# Designing an antibody Fv against trans-2,3-dihydro-3-hydroxyanthranilate isomerase

The target was trans-2,3-dihydro-3-hydroxyanthranilate isomerase from Actinomycetota: MRVDIAWWDLDGTSATIDALRTHLRDGAAGPWAEVPGLRLKFWMADRDRNRWGAVMLWENDRPAELPPNLAAGLIGHPPNHRMSFEIEATVEGRYSHPGLDGLGPALET

The starting Fv, with its heavy (H:) and light (L:) chains each numbered sequentially, was: VH: QVQLQESGPGLVKPSQTLSLTCSFSGFSLSTEGMLVGWIRQPSGKGLEWLAHIFSDDSKAYNPSLKSRLTISKDTSKNQVSLKITSVTAADTAVYFCARSEEDLRAFESWGQGTLVTVSS VL: DIQMTQSTSSLSASVGDRVTITCRASQSLSIFLNWYQQKPGKAVKLLIYWASKLESGVPSRFSGSGSGTDYTLTISSLQQEDFATYFCQQGYSYPFTFGQGTKLEIK

The two are predicted to dock like this:
């Protein structure tokens, strides 16, 4: 399993966290649900530091042919920061929450 | 400064394998998100994307040619190679390598191109 | 595959003219449309990426506009060095595809 992390410093751009959030609400997340081997993708923001980003959890290596990064188009440049790691271990937490797409363990609901 | 230069055989006989090398400087394929791609142009015709290879060694190929294409890299030598098997006259073109970035989906810097002619 | 159409294959203009070159996609690209300049014997040059972003080192007389399926490249005041062939390219979905080119000739 691998994890990819990518994020922007939004300072100096015309992009805002509120606009990026609206873009997600309007369906920008949908194409990622069809990507082979993607276990989880979540988008993240830091309003105090004016940052936007995403994390992708891959069952194996990432496929080469991905959906376009629509946030890059709105922000006007590729992510400032990229990191990729092999995942050494995982543990599932005890919380199961409605609307978390069945990520909670069956033993904990 | 980013520079790319293609090298190839110039002339290849039909049914043989065409081997191309892109040598580059001013960037590294060890940088996350970097990629090098190959584009070709038959004489008097449009550009055709062939393949690209990412810094993580993942590869994308044009499906119309995928069975004949192999892309590879040598990061320590700043080189990317493309092989095209079973060539025909239709593979006669100028071949370009170009640098891109994973989310850019455009080709920022190009080599000057190398002509490959497939003829008996 | 997304087909890219440049309806004009050749265009003539004079130095100082405003020139517009068009490109149409067979489906929406969002904004992932790029423009290139090609001169004989030279490396291809990226001019505009993501419909409207000017690549570093490209003169400000070049601009791009459009979204969805219809895109334009504009040269606001044509210079002698601008005679070339111009290609659009979509980066929305694989395989990446190019328009057939528009040759700009200077009168």

Every structure and outcome described here was predicted by computation, and none was measured.

## The heavy chain around target R82

The first variant combined H:D103L with L:Y94N, and it underperformed the starting design in silico by a wide margin. H:D103, in CDR-H3, had formed a salt bridge with target R82, hydrogen-bonded to target N69 and rested against target P79. L:Y94, in CDR-L3, had lain against target E65. The variant could not be placed reliably on the target, so its contacts were unknown, although leucine cannot supply aspartate's polar bonds. The starting design remained the incumbent, the best design so far and the basis for the next variant.

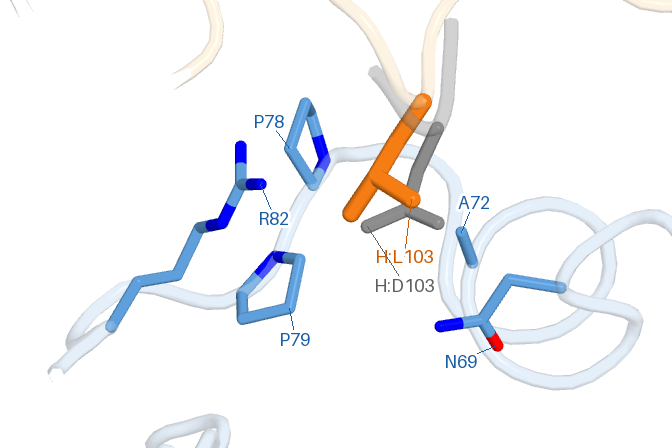
H:D103L is shown with the old side chain in gray, the new one in orange, and target N69, A72, P78, P79 and R82 in blue. The close-ups each come from a single predicted structure, whose polar contacts are dashed; only those that persist from model to model count as bonds in the text.

H:E32L, made alone in CDR-H1, was predicted to bind more tightly. The glutamate had touched target R82 and hydrogen-bonded to the backbone of target S84. Leucine gave up that bond and lay along the target strand at R82, M83 and S84. Broader nonpolar contact, without the cost of stripping water from a charge, probably outweighed the lost bond. This variant became the incumbent.

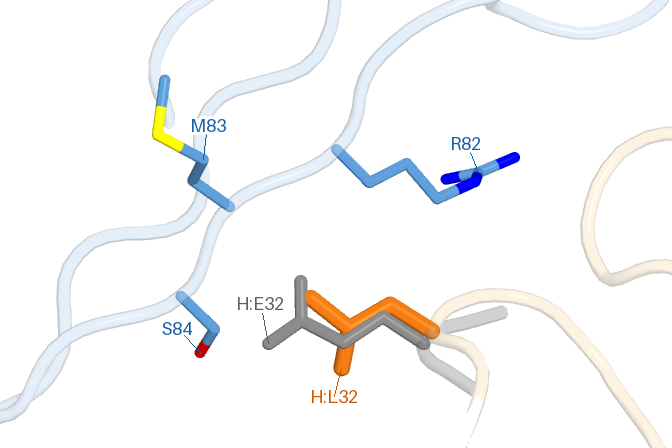
H:E32L is shown beside target R82, M83 and S84.

Pairing H:L32I with H:Y61V left predicted binding about the same. Isoleucine kept target R82 and M83 but no longer reached S84. Position H:61, in CDR-H2, only grazed target E65 with either side chain, while neighboring H:A60 lost its contact with that residue. The strand seemed to tolerate either aliphatic shape, and the incumbent kept H:L32 and H:Y61.

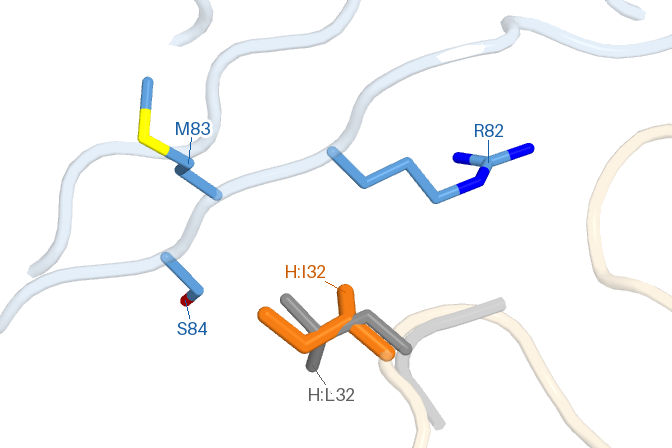
H:L32I is shown with target R82, M83 and S84.

## CDR-H3 and the light chain near target P68 and L70

The variant carrying H:E101D and L:S30F outperformed the incumbent in silico. The shorter acid at H:101 preserved both the salt bridge to target R82 and the contact with target P78. In CDR-L1, serine had only brushed target L70, whereas phenylalanine covered the target's helical residues H23, L70 and L74. Nearby, the H:L32 backbone gained a hydrogen bond to target R82 and H:D103 reached target P78, while H:E102 lost its bridge to R82. Burial of the helical patch was a plausible source of the gain, but neither change was tested alone. Both were carried forward.

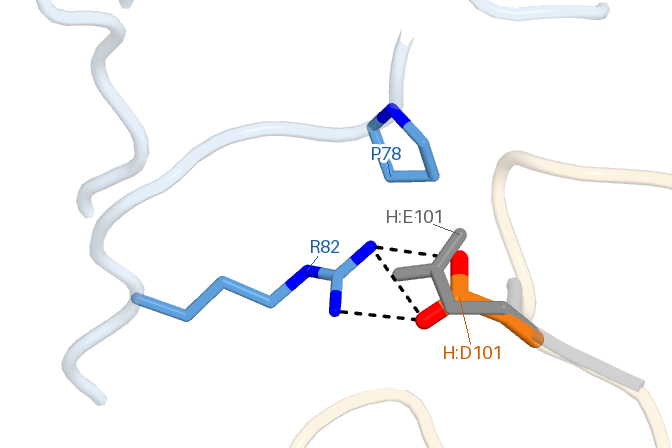
H:E101D is shown next to target P78 and R82.

With H:G33Y and L:Y92D, predicted binding was much weaker. The glycine had scarcely met target R82; tyrosine pressed against target R62 and R82 and hydrogen-bonded to target D4. Its surroundings shifted: H:F54 and H:S58 gained contacts with target R62, but H:E102 lost its salt bridge there, H:D101 left target P78 and H:A60 left target E65. At L:92, aspartate retained little of tyrosine's contact with target P68. The new contacts apparently did not repay those displaced, and the incumbent stood.

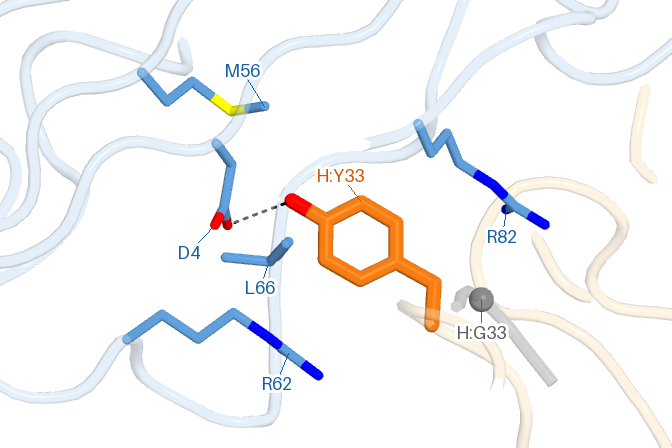
H:G33Y is shown among target D4, M56, R62, L66 and R82.

H:D103I together with L:F32R also underperformed heavily in silico. Isoleucine still sat among target N69, P78, P79 and R82, but without the hydrogen bond or salt bridge. Arginine at L:32 bonded to the backbone of target N69 and stayed beside L70, yet lost the phenyl ring's contact with target P68. The bonds from H:L32 to target R82 and from H:E102 to target R62 also disappeared. Filling the space at H:103 may have been a poor substitute for pairing charges, though the light-chain change could have contributed as much.

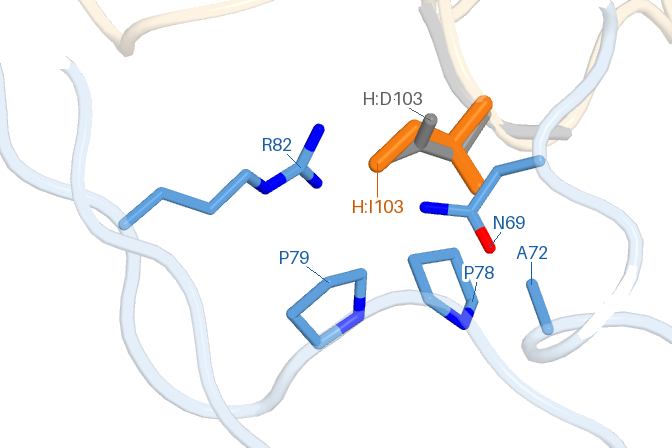
H:D103I is shown with target N69, A72, P78, P79 and R82.

## The target loop from R62 to N69

A variant with H:D101I and L:Y94K was predicted to bind far more weakly. Isoleucine made no lasting contact where aspartate had engaged target P78 and R82. H:E102 picked up a salt bridge to that arginine, while the H:L32 backbone lost its bond to it. Lysine at L:94 stayed against target E65 and hydrogen-bonded to the backbone of target A64, but formed no salt bridge despite the neighboring opposite charge. Neither change was kept.

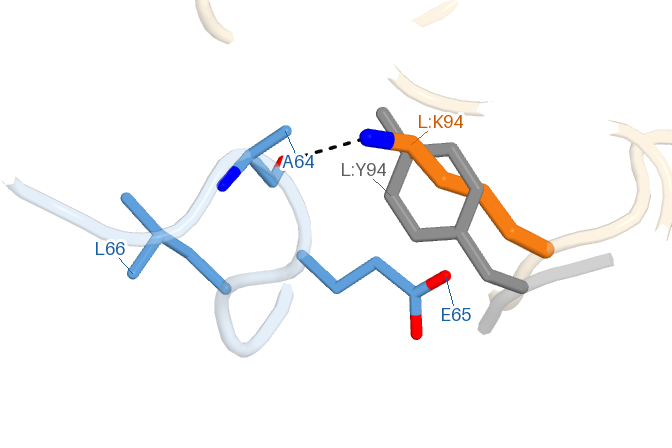
L:Y94K is shown beside target A64, E65 and L66.

Combining H:F54Y and H:R105V weakened predicted binding. Tyrosine maintained the CDR-H2 contact with target A64 and added a hydrogen bond to its backbone. H:R105 had bonded to the backbone of target L66 and P67 and leaned on P68, and valine kept none of this. Arginine's length and hydrogen-bond donors suit the exposed carbonyls of a loop, so its removal was the likelier cause.

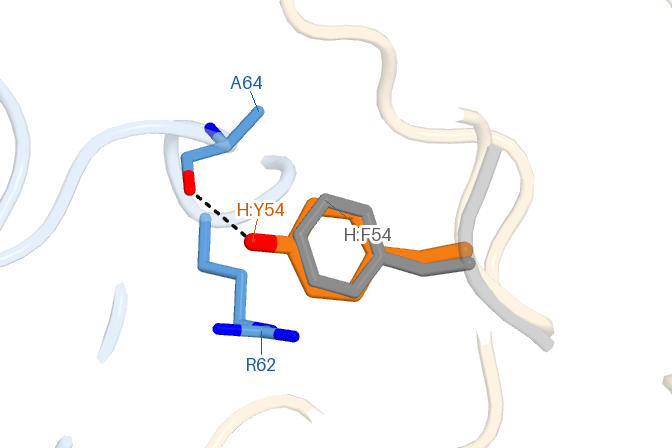
H:F54Y is shown near target R62 and A64.

L:Y92D, now on its own, underperformed the incumbent in silico. Aspartate again only skimmed target P68, and L:F32 lost contact with target L70. Aromatic rings stack well against proline, which probably explained the preference for tyrosine. The decline was smaller than when H:G33Y accompanied this change on the same incumbent, suggesting that the bulky residue at H:33 had added a penalty of its own.

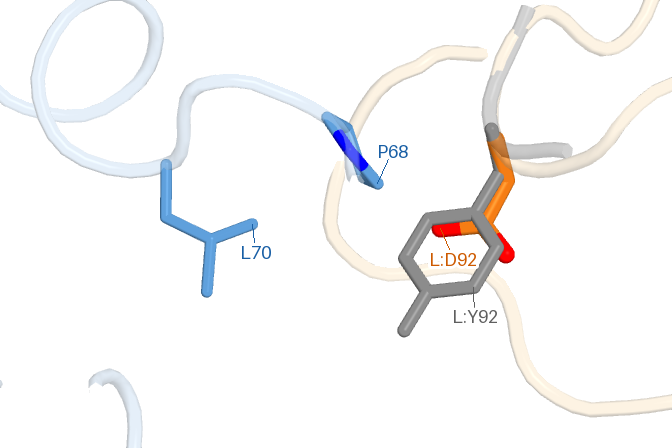
L:Y92D is shown with target P68 and L70.

The pair H:F54S and H:D103M was predicted to bind more weakly. Serine gave up the ring's contact with target A64 and only just reached target R62. Methionine lay against target N69, P79 and R82 but could not reproduce aspartate's polar bonds. As in the variant containing H:D103I, H:L32 lost its backbone bond to target R82 and H:D101 left target P78. This hinted that H:D103 helped to organize its neighbors.

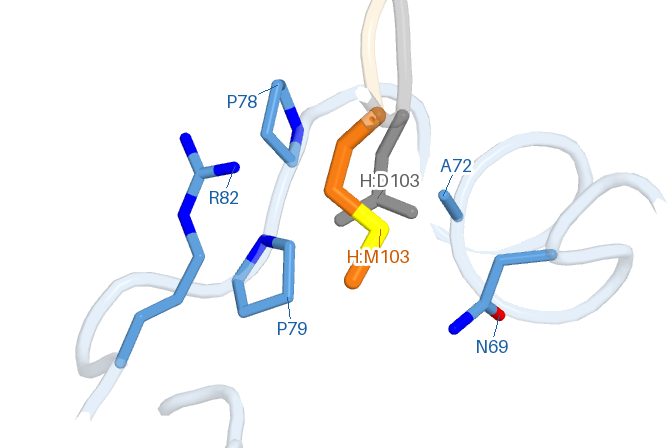
H:D103M is shown among target N69, A72, P78, P79 and R82.

L:F32Y with L:Y94R fell far behind the incumbent in silico. Tyrosine at L:32 held on to target P68 and bonded to the backbone of N69, but lost target L70. Arginine at L:94 kept the contact with target E65, adding a salt bridge to it and a hydrogen bond to the backbone of target A64. Elsewhere, H:R105 lost its bond to target P67, L:F30 left target H23 and H:A60 left target E65. The added polar bonds may have come at the expense of fit, though the contacts did not clearly explain so large a drop.

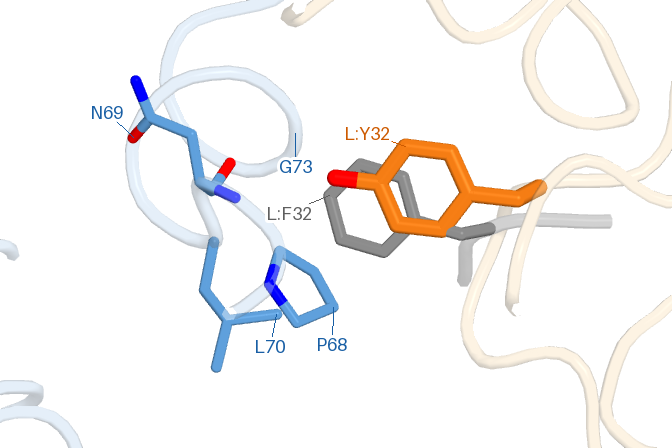
L:F32Y is shown beside target P68, N69, L70 and G73.

The pair H:S58A and L:F96L was predicted to bind more tightly. Alanine rested against target A64 as serine had, and neither residue at L:96 touched the target consistently. L:F32 gained target G73, while H:D103 lost target P78 and H:R105 lost target P68. These contacts offered no clear reason for the improvement. Both changes entered the incumbent.

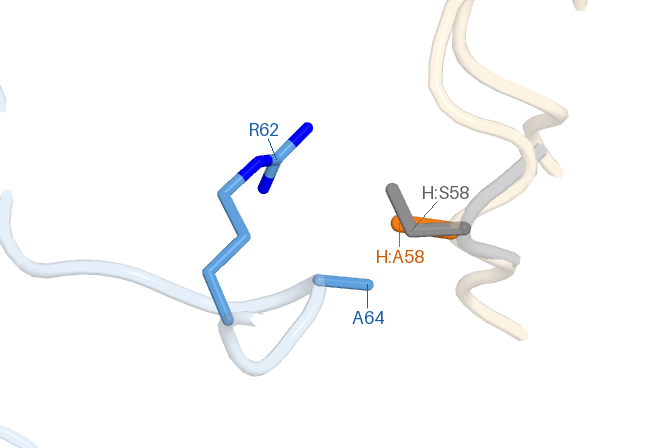
H:S58A is shown next to target R62 and A64.

Introducing H:D101M and H:R105K gave a variant that underperformed in silico. Methionine lost the acid's hold on target P78 and R82, and the H:L32 backbone bond to R82 went too. Lysine preserved the positive charge at H:105 but merely grazed target L66 and P68, without arginine's backbone hydrogen bonds. Charge alone seemed insufficient to hold that loop, although the costs of the two changes could not be separated.

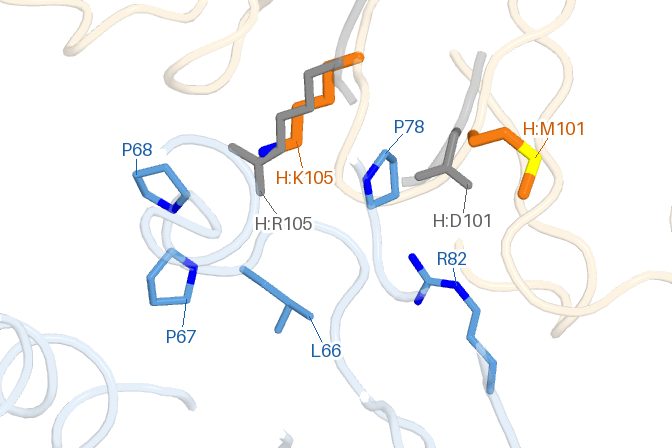
H:R105K and H:D101M are shown with target L66, P67, P68, P78 and R82.

Weaker binding was also predicted for H:A58E with L:Y92V. Glutamate kept alanine's contact with target A64 and reached R62, but brought its negative charge close to target D61. Valine, like aspartate before it, hardly reached target P68, and L:F30 lost target H23. Charge repulsion and loss of the ring against proline were both plausible causes.

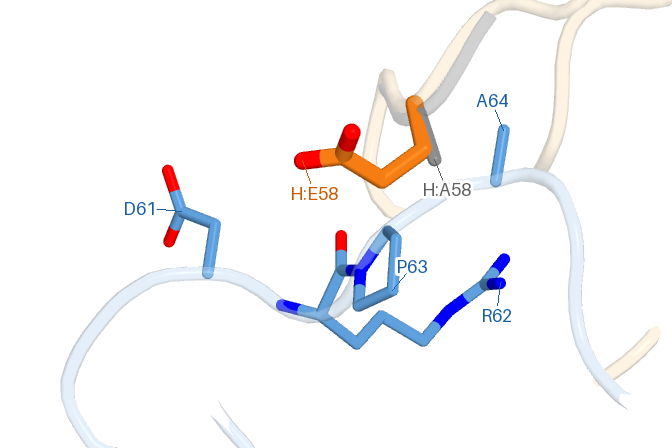
H:A58E is shown among target D61, R62, P63 and A64.

## The target surface from A72 to R82

H:R105V, this time with L:I31N, underperformed the incumbent in silico. Valine again abandoned the backbone of target L66 and P67, while asparagine lost isoleucine's contact with target G73. The CDR-H3 contacts rearranged: H:E102 replaced H:D101 in bridging to target R82, H:L104 met target A72, and H:D103 left target P79. Every variant lacking H:R105 had fared worse, which supported a role for it, though each carried a second change.

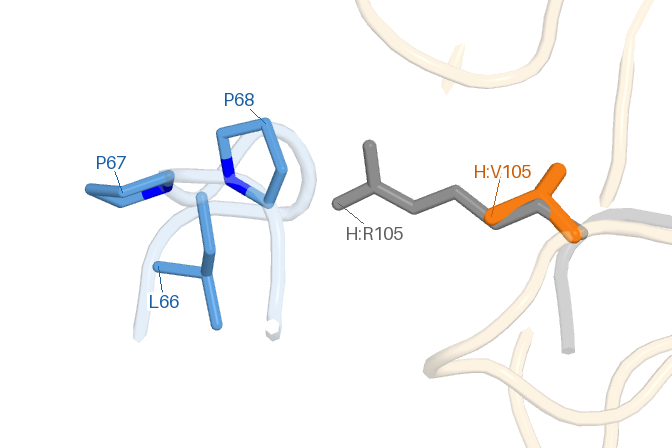
H:R105V is shown beside target L66, P67 and P68.

The variant with H:G33E and H:L104T was predicted to bind more weakly. Glutamate turned glycine's marginal contact with target R82 into a salt bridge, but adjacent H:L32 lost its backbone bond and its contacts with target R82 and M83. Threonine lost leucine's faint touch on target P78. The extra acid may have displaced a more useful neighbor from an arginine that already had partners.

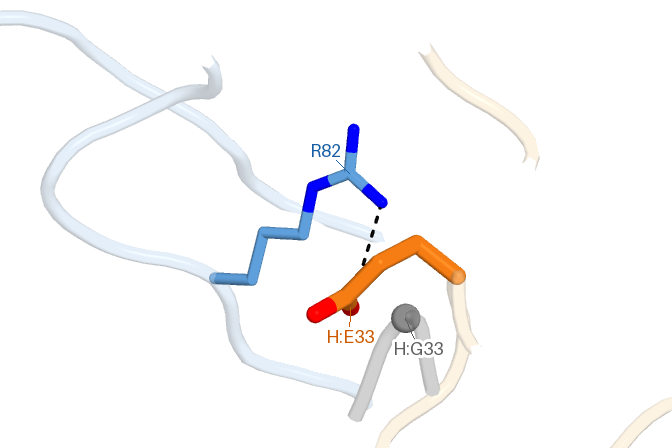
H:G33E is shown with target R82.

L:K53L, in CDR-L2, performed about as well as the incumbent in silico. Lysine and leucine both lay against target G76, suggesting that this contact did not depend on charge. The change was not adopted.

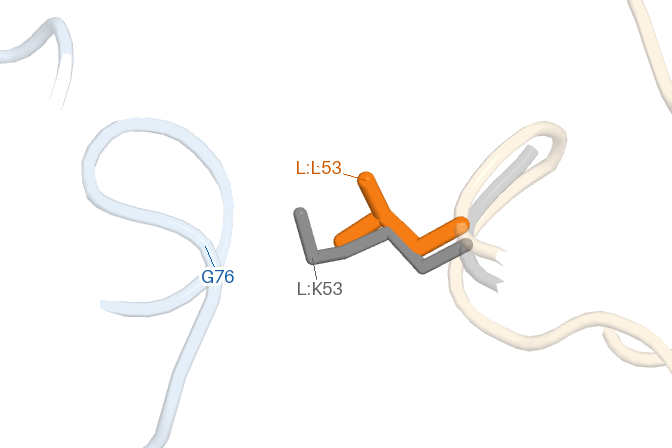
L:K53L is shown next to target G76.

## The interface as a whole

The best design overall carried H:E32L, H:S58A, H:E101D, L:S30F and L:F96L. Its interface was modelled with confidence, and it was predicted to bind far more tightly than the starting design.

Its sequence was: VH: QVQLQESGPGLVKPSQTLSLTCSFSGFSLSTLGMLVGWIRQPSGKGLEWLAHIFSDDAKAYNPSLKSRLTISKDTSKNQVSLKITSVTAADTAVYFCARSDEDLRAFESWGQGTLVTVSS VL: DIQMTQSTSSLSASVGDRVTITCRASQSLFIFLNWYQQKPGKAVKLLIYWASKLESGVPSRFSGSGSGTDYTLTISSLQQEDFATYFCQQGYSYPLTFGQGTKLEIK

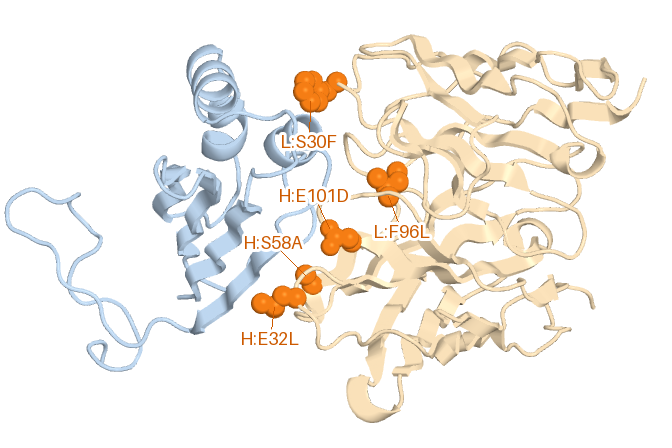
The whole final complex is shown with the target in pale blue, the binder in pale orange, and side chains that differ from the start as orange spheres.

The predictions favored a polar center surrounded by nonpolar contacts. At the center, aspartates at H:101 and H:103 paired with target R82, H:D56 and H:E102 paired with target R62, and arginine at H:105 held the backbone of target L66 and P67.

Around it, they favored an aliphatic residue, leucine or isoleucine, at H:32 along the target strand, and tyrosine at L:92 against target P68. Single changes supported H:L32 and L:Y92 directly. Paired changes pointed, less firmly, to phenylalanine at L:30 and L:32 around target L70, isoleucine at L:31 on target G73, tyrosine at L:94 beside target E65, and a ring at H:54 with a small residue at H:58 by target A64. L:W50 spanned the target surface from A72 to P78 but was never varied.

The predictions disfavored variants that replaced the central acids with hydrophobic residues, removed H:R105, put a large side chain in place of H:G33, or brought an acid near target D61. New hydrogen bonds and salt bridges repeatedly failed to rescue variants that had lost established contacts nearby.